Designing a minibinder for a response regulatory domain

The starting design is a 69-residue minibinder that lays two helices against its target, a response regulatory domain-containing protein from Alphaproteobacteria. All structures and binding outcomes here are a model's predictions, computed rather than measured.

Target sequence: MNDRILAGARVLVVEDEMMLLMMIESMLEDLGCESVTAAATVNQALALLDAQAFDVAMLDLNLNGDRSYPIADALAARDVPFLFSTGYGSQGVMDGYRERPVLMKPYQIGELVSTLRGLIPAGGLLPEAA

Starting design: SEREAAELMARAKRVIKEILRVQRDYERMGGPSEEERRRYEERIAELMEELRRLEREYERAERELERAQ

Modelled complex:
Amino acid sequence: MNDRILAGARVLVVEDEMMLLMMIESMLEDLGCESVTAAATVNQALALLDAQAFDVAMLDLNLNGDRSYPIADALAARDVPFLFSTGYGSQGVMDGYRERPVLMKPYQIGELVSTLRGLIPAGGLLPEAA
Amino acid sequence: SEREAAELMARAKRVIKEILRVQRDYERMGGPSEEERRRYEERIAELMEELRRLEREYERAERELERAQ
Repeated sequence: MNDRILAGARVLVVEDEMMLLMMIESMLEDLGCESVTAAATVNQALALLDAQAFDVAMLDLNLNGDRSYPIADALAARDVPFLFSTGYGSQGVMDGYRERPVLMKPYQIGELVSTLRGLIPAGGLLPEAA
Repeated sequence: SEREAAELMARAKRVIKEILRVQRDYERMGGPSEEERRRYEERIAELMEELRRLEREYERAERELERAQ
């Protein structure tokens, strides 16, 4: 396993449920991530995107009953790769974003690693060991 | 109360640790049987539901503390 895939990566996590965010942060820490920035609302996420650079984002489909598509639009406009995060019983992804990865919480570690490898440019990750 | 919120947070941290442990054990199986997959899915669903209940209770406790101030 590549336990260091996220070393050096700048990750934005958008999740409005605090305890789920704590779980996601623990998973990312186990994968070697030391730069996790969190947002709980659309406005917080948009402000962070204006203030900081990110290599990848993990975006909950719904935030306090609102759709997170404005954040997805902002990520796409900045060429920041992202995956959607969903809970059990959650809605499907709108047609405009069907090609984006969708992972069900809590993510299987192997699936998360594989998805992030496909999303993150080489400059944002440590090279895979030869 | 503050004690109630702290207890809910401690319980949430234990549930999170259990979720992560269950995931690690499942992924180490390499090729789980259909029965093992079903047990995993059921256990994760139970733990995730408990975590969401704790979140709602914690939010309620925090709101009550803010109103009392």

Much of the site is hydrophobic and rich in methionine. From binder helix 1, M9, A12, K13, I16, I19 and L20 cover target M18, M19, M22, M23 and M27. From helix 2, L51, L54 and Y58 gather around target M19, while I44 and M48 meet target P106. Hydrogen bonds flank this core: binder E55 reaches the backbone of target M18 and M19, binder Q23 that of target P106 and Y107, and binder E27 that of target I109 and G110.

Every replacement is in the binder. Each mutant is made from the running best, initially the starting design, and compared with it.

What does Y26Q/E27L do?

Result: Predicted binding is essentially unchanged, and the running best stays. Binder Q26 gives up a faint contact with target Q108. Leucine at 27 cannot make glutamate's hydrogen bonds to the backbone of target I109 and G110, but binder Q23 gains contact with I109. Those bonds appear dispensable in this setting.

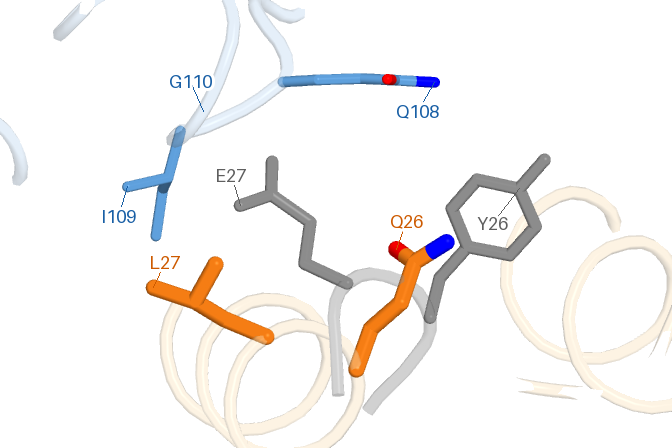
E27L and Y26Q beside target Q108, I109 and G110, with old side chains gray, new ones orange and target residues blue. Dashes in these pictures mark polar contacts in a single prediction; only those that persist from model to model count as bonds in the text.

How does A12I/Q23E fare?

Result: Predicted binding is greatly reduced. The model finds no reliable placement, so new contacts are unknown. Isoleucine may crowd target M19 where alanine fits, and glutamate lacks the hydrogen-bond donor that glutamine offers the backbone of target P106 and Y107. Either could be responsible.

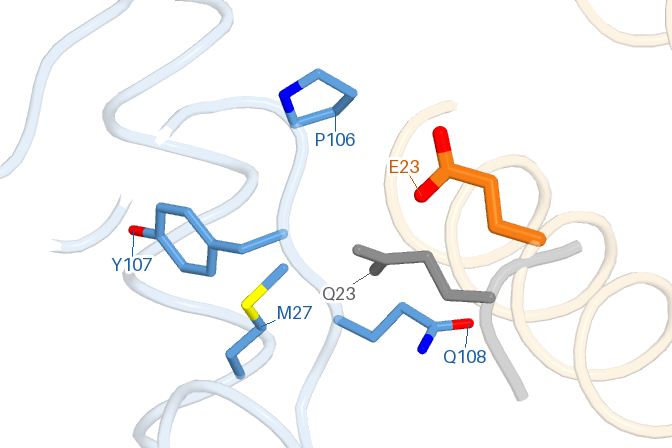
Q23E with target M27, P106, Y107 and Q108.

What follows from Y26M/I44E?

Result: The predicted effect is negative. Binder position 26 still only grazes target Q108. Position 44 trades hydrophobic contact with target P106 for a hydrogen bond to Q108, and binder E27 and M48 lose some packing. The new bond probably does not repay these losses.

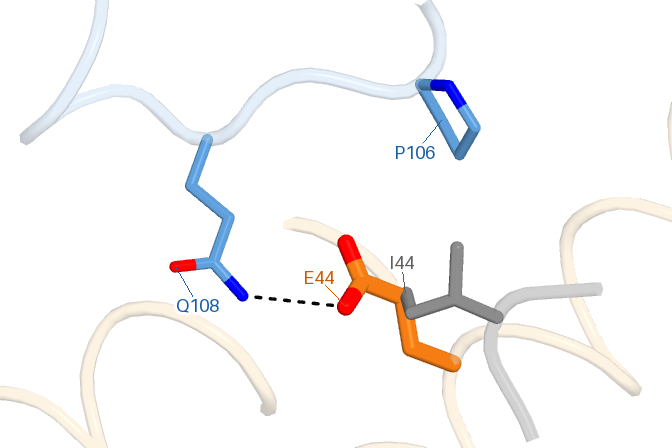
I44E near target P106 and Q108.

Does L51Y/R52K change the prediction?

Result: By the model, this mutant is far less likely to bind, and its position is uncertain. Binder L51 originally rests on target M19, while R52 only brushes target E17 and Y88. A bulky tyrosine may fit poorly in the core, though the lysine's part cannot be separated.

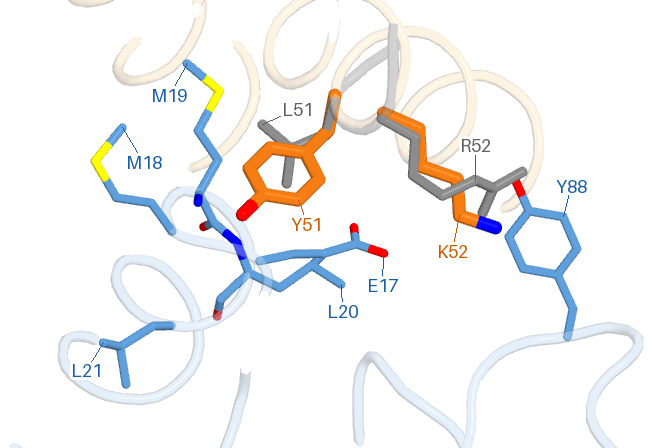
L51Y/R52K laid onto the earlier design's pose, near target E17, M19 and Y88.

What happens with R24M/E55K?

Result: Predicted binding falls sharply, and no dependable complex emerges. Binder R24 has only slight contact with target D30, but E55 bonds to the backbone of target M18 and M19. Exposed NH groups at the start of a helix favor an acceptor, which lysine cannot supply, so this is a plausible cause.

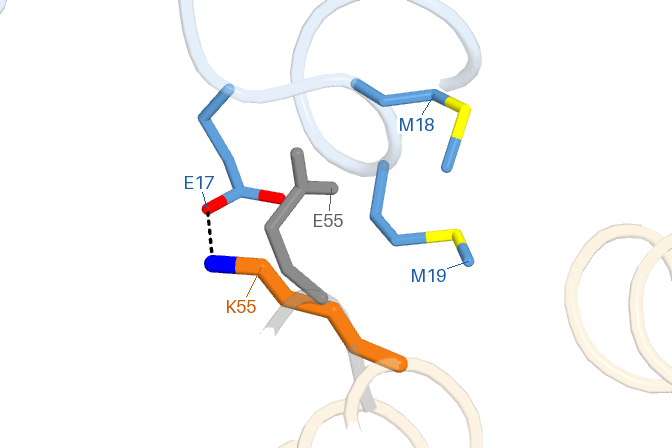
E55K beside target E17, M18 and M19.

How does Y40L/M48V compare?

Result: Predicted binding is reduced. Binder M48 spans target L20, M23, K105 and P106, whereas the shorter valine reaches only P106. Position 40 also loses its light touch on target Q108. The smaller side chains seem to leave the interface underfilled.

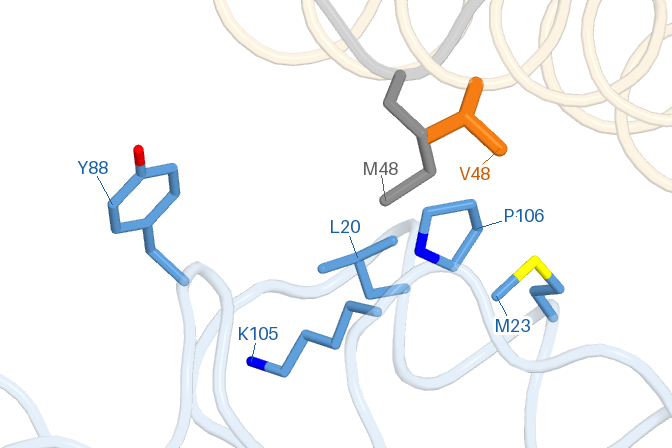
M48V among target L20, M23, K105 and P106.

What is the effect of E49Y/Y58V?

Result: The predicted effect is strongly negative. Binder position 49 loses a marginal contact with target Y88. Valine at 58 keeps target M19 but not M18, and binder E55 loses both its contact with target E17 and its bond to the M19 backbone. The ring at 58 may help seat this whole end.

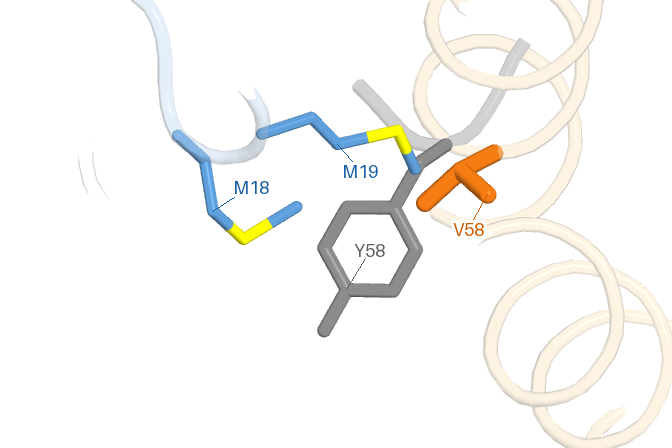
Y58V next to target M18 and M19.

What does Y40W/E55Q do?

Result: Predicted binding is improved, and this mutant becomes the running best. The broad ring of binder W40 lies against target Q108, which tyrosine only grazes. Binder Q55 keeps the backbone bonds to target M18 and M19 while removing a negative charge beside target E17. Added packing, eased repulsion or both could explain the gain. Elsewhere, binder Q23 takes over from E27 in packing against target I109, and binder M48 leaves target L20.

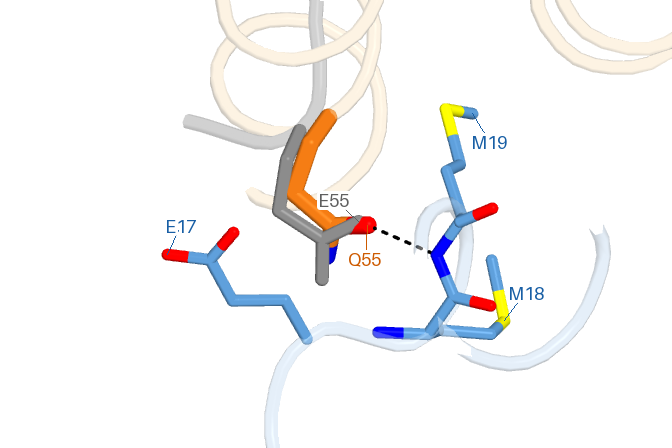
E55Q with target E17, M18 and M19.

How does L8I/R24Y fare?

Result: By the model, this mutant is more likely to bind, so it is carried forward as the running best. Binder position 8 stays at the fringe of target M19. Binder R24, which by now forms a salt bridge with target D30, gives way to a ring that lies against target D30 and I109, and binder E27 regains its packing with I109. The contacts point toward the tyrosine, but neither replacement is tested alone.

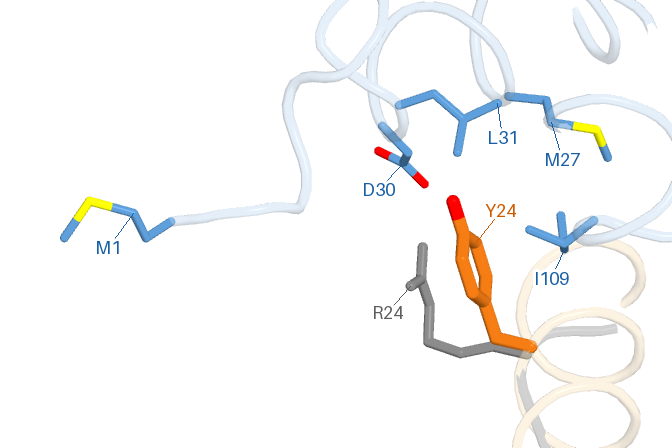
R24Y among target M27, D30, L31 and I109.

What happens with E27N/W40G?

Result: Predicted binding is much reduced. The shorter binder N27 loses the backbone bond to target G110 and hardly reaches I109, while glycine at 40 has no side chain to cover target Q108. Binder Q23, Y24 and M48 lose contacts too. Glycine may also destabilize helix 2.

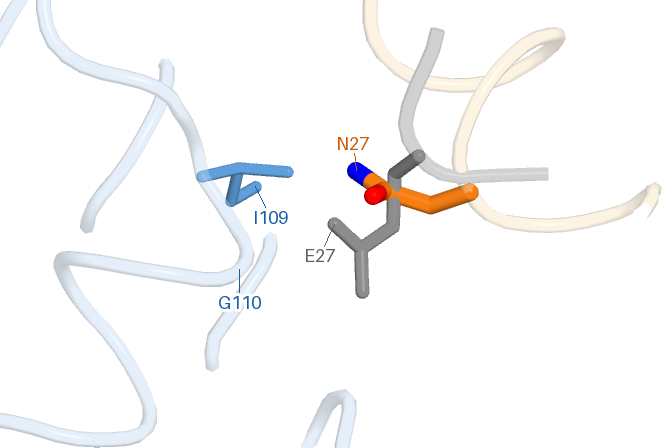
E27N near target I109 and G110.

What comes of E27T/Q55R?

Result: The mutant is far less likely to bind, by the model, which cannot place it with confidence. Threonine is probably too short to replace the bond to target G110. Arginine, like lysine earlier, cannot accept hydrogen bonds from the backbone of target M18 and M19. Both ends of the interface may suffer.

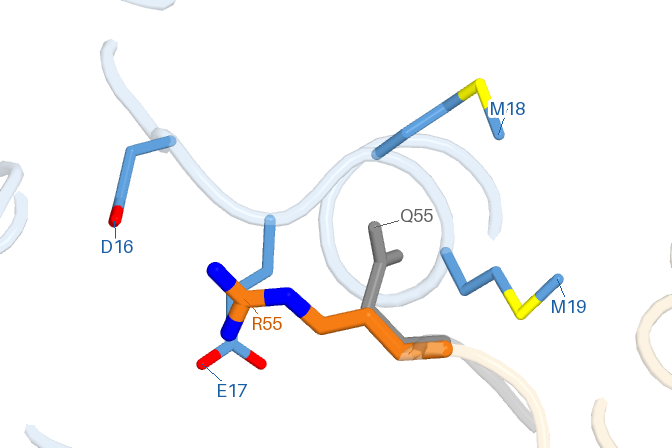
Q55R laid onto the earlier design's pose, beside target D16, E17, M18 and M19.

Does Q23M/R52T make a difference?

Result: The predicted effect is negative. Methionine at binder position 23 stretches along target P106 through I109 but forfeits glutamine's backbone hydrogen bonds. Threonine at 52 drops the bond that arginine makes to the backbone of target G87 in the running best, and binder M48 leaves target K105. Extra packing apparently fails to compensate.

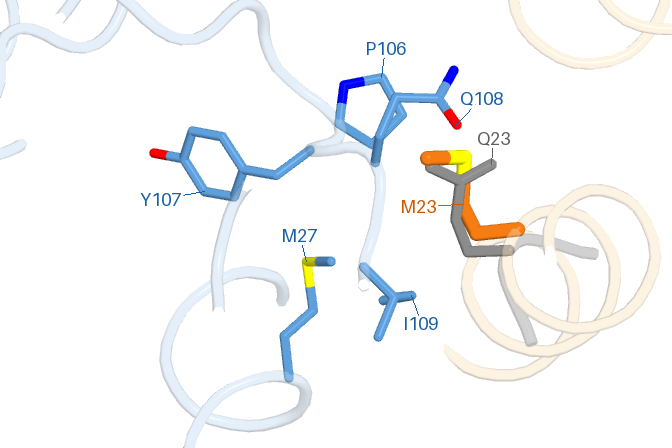
Q23M alongside target P106, Y107, Q108 and I109.

How does L20Y/M48Y compare?

Result: Predicted binding drops steeply, with no trustworthy pose to inspect. In the running best, binder L20 fits against target S26 and M27, and binder M48 against target M23, K105 and P106. Rigid rings with polar tips may be hard to accommodate at either spot.

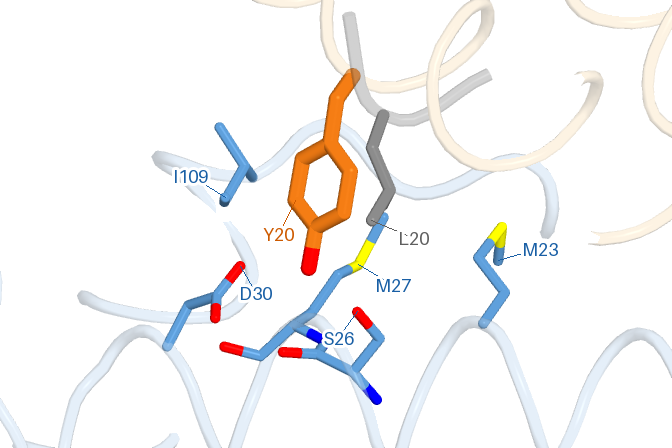
L20Y among target M23, S26, M27 and D30.

What is the effect of E27K/L51K?

Result: The predicted effect is strongly negative, and the binding geometry is unresolved. Lysine at 27 removes the acceptor for the backbone of target G110, while lysine at 51 puts a charge where leucine meets target M19. Burying a charge is generally costly, and both changes may contribute.

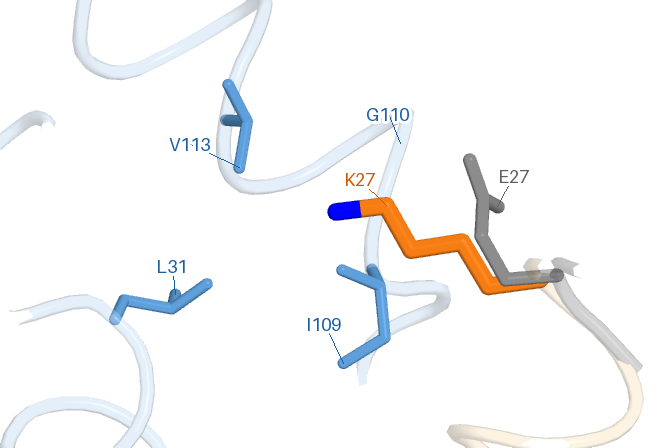
E27K laid onto the earlier design's pose, near target L31, I109, G110 and V113.

What does Y24I/I44M do?

Result: Predicted binding is reduced. Binder I24 only skims target D30 and I109, suggesting that it lacks tyrosine's reach. Binder M44 still meets target P106, but binder I19 loses contact with that proline and Q23 loses its bond to the proline's backbone. Keeping side chains hydrophobic does not ensure the same fit.

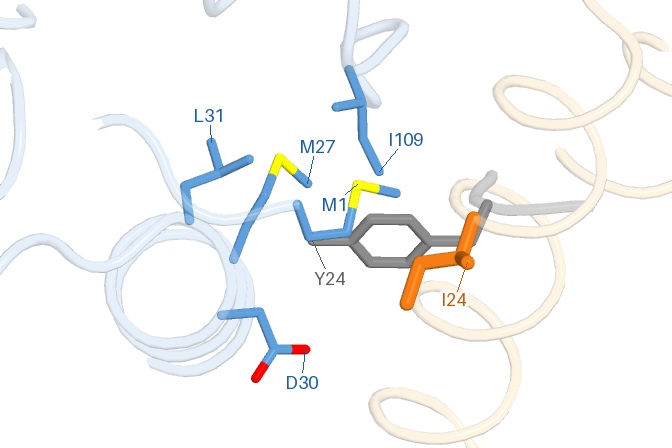
Y24I with target M27, D30, L31 and I109.

What follows from Y24R/E27L?

Result: This mutant is less likely to bind, by the model. Binder R24 recovers its salt bridge to target D30 but lacks the ring's packing. Binder L27 touches target M1 instead of I109 and G110. Since E27L is tolerated alongside Y26Q, losing the tyrosine is the likelier cause, although the backgrounds differ.

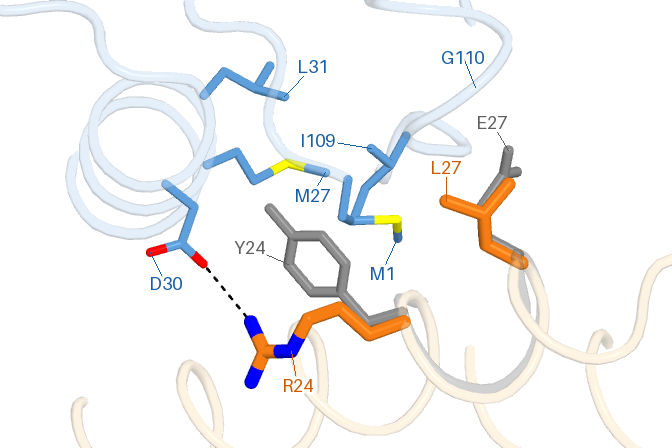
Y24R/E27L near target M1, D30, I109 and G110.

How does M48F/L51F fare?

Result: Predicted binding is greatly reduced. Binder F48 keeps target M23 and P106 but loses K105, and binder F51 touches target M23 as well as M19. Binder Q23 gains contacts, yet binder I19 parts from target M23 and P106, and binder M9 from target M18. The rings may wedge part of helix 1 away.

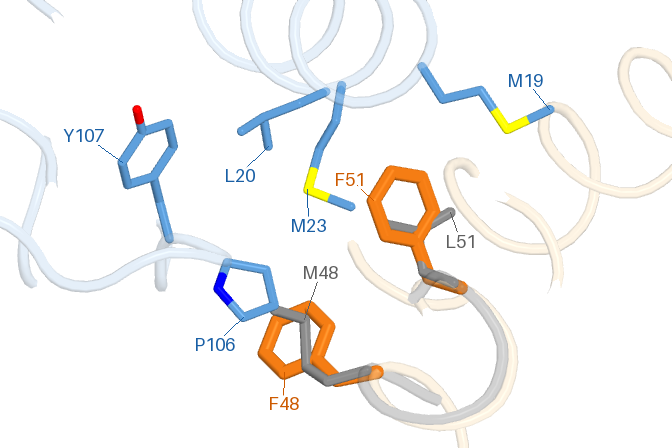
M48F/L51F with the old binder laid onto the new pose, beside target M19, M23 and P106.

What happens with A12W/Q23M?

Result: By the model, binding is far less likely, and no clear pose forms. Methionine again cannot make glutamine's bonds to target P106 and Y107. Because the earlier mutant carrying Q23M still docks, a clash between the large binder W12 and target M19 is a reasonable, unproven explanation.

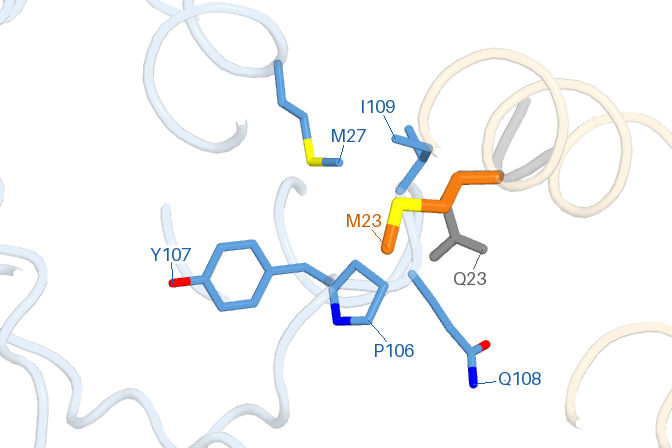
Q23M laid onto the earlier design's pose, with target P106, Y107, Q108 and I109.

What comes of M48H/L51V?

Result: The predicted effect is large and negative. Binder H48 retains target M23 and P106 but not K105, while binder V51 meets target M19 and now M23. Despite some new contacts nearby, binder I19 again loses target M23 and P106, and binder Q23 loses its bond to P106. A polar ring and a short branched side chain may distort the fit of the core.

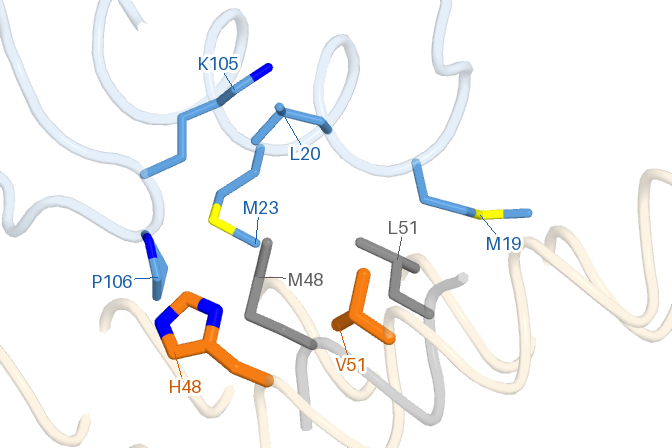
M48H/L51V among target M19, M23, K105 and P106.

The best design overall carries L8I/R24Y/Y40W/E55Q. Its predicted binding is greatly improved over the start, and its interface is modelled with confidence.

Final design: SEREAAEIMARAKRVIKEILRVQYDYERMGGPSEEERRRWEERIAELMEELRRLQREYERAERELERAQ

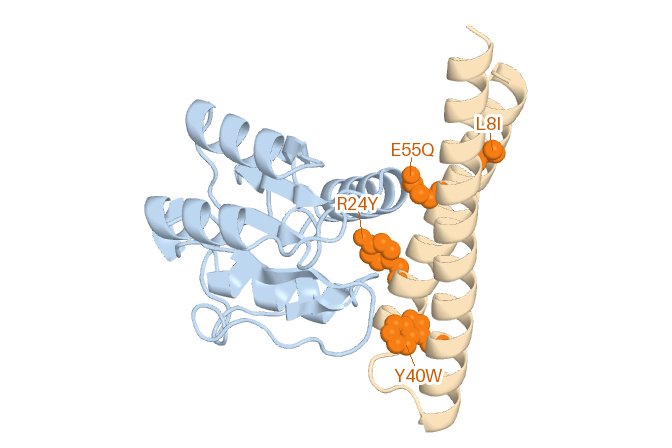
The whole final complex, with the target pale blue, the binder pale orange and side chains that differ from the start as orange spheres.

The predictions favor a closely fitted hydrophobic core over the target's methionines and P106, carried by binder M9, A12, I16, I19, L20, I44, M48, L51, L54 and Y58. The preferred pattern is a small residue at 12, leucines at 20 and 51, isoleucine at 44, a flexible methionine at 48 and an aromatic ring at 58. At the rim, they favor tyrosine at binder position 24 against target D30 and I109, and tryptophan at 40 against target Q108.

They also favor side chains that hydrogen-bond to the target's backbone: glutamine at binder position 23 for target P106 and Y107, and an acceptor such as glutamine at 55 for target M18 and M19. Binder E27 and R52 add bonds to target G110 and G87 respectively, though E27 is not always needed.

Because the replacements come in pairs, these preferences are inferences. The predictions argue against positive charge at binder positions 27, 51 and 55, extra bulk at 12, rings at 20, 48 and 51, negative charge at 23 and 44, and smaller side chains at 24, 40, 48 and 58.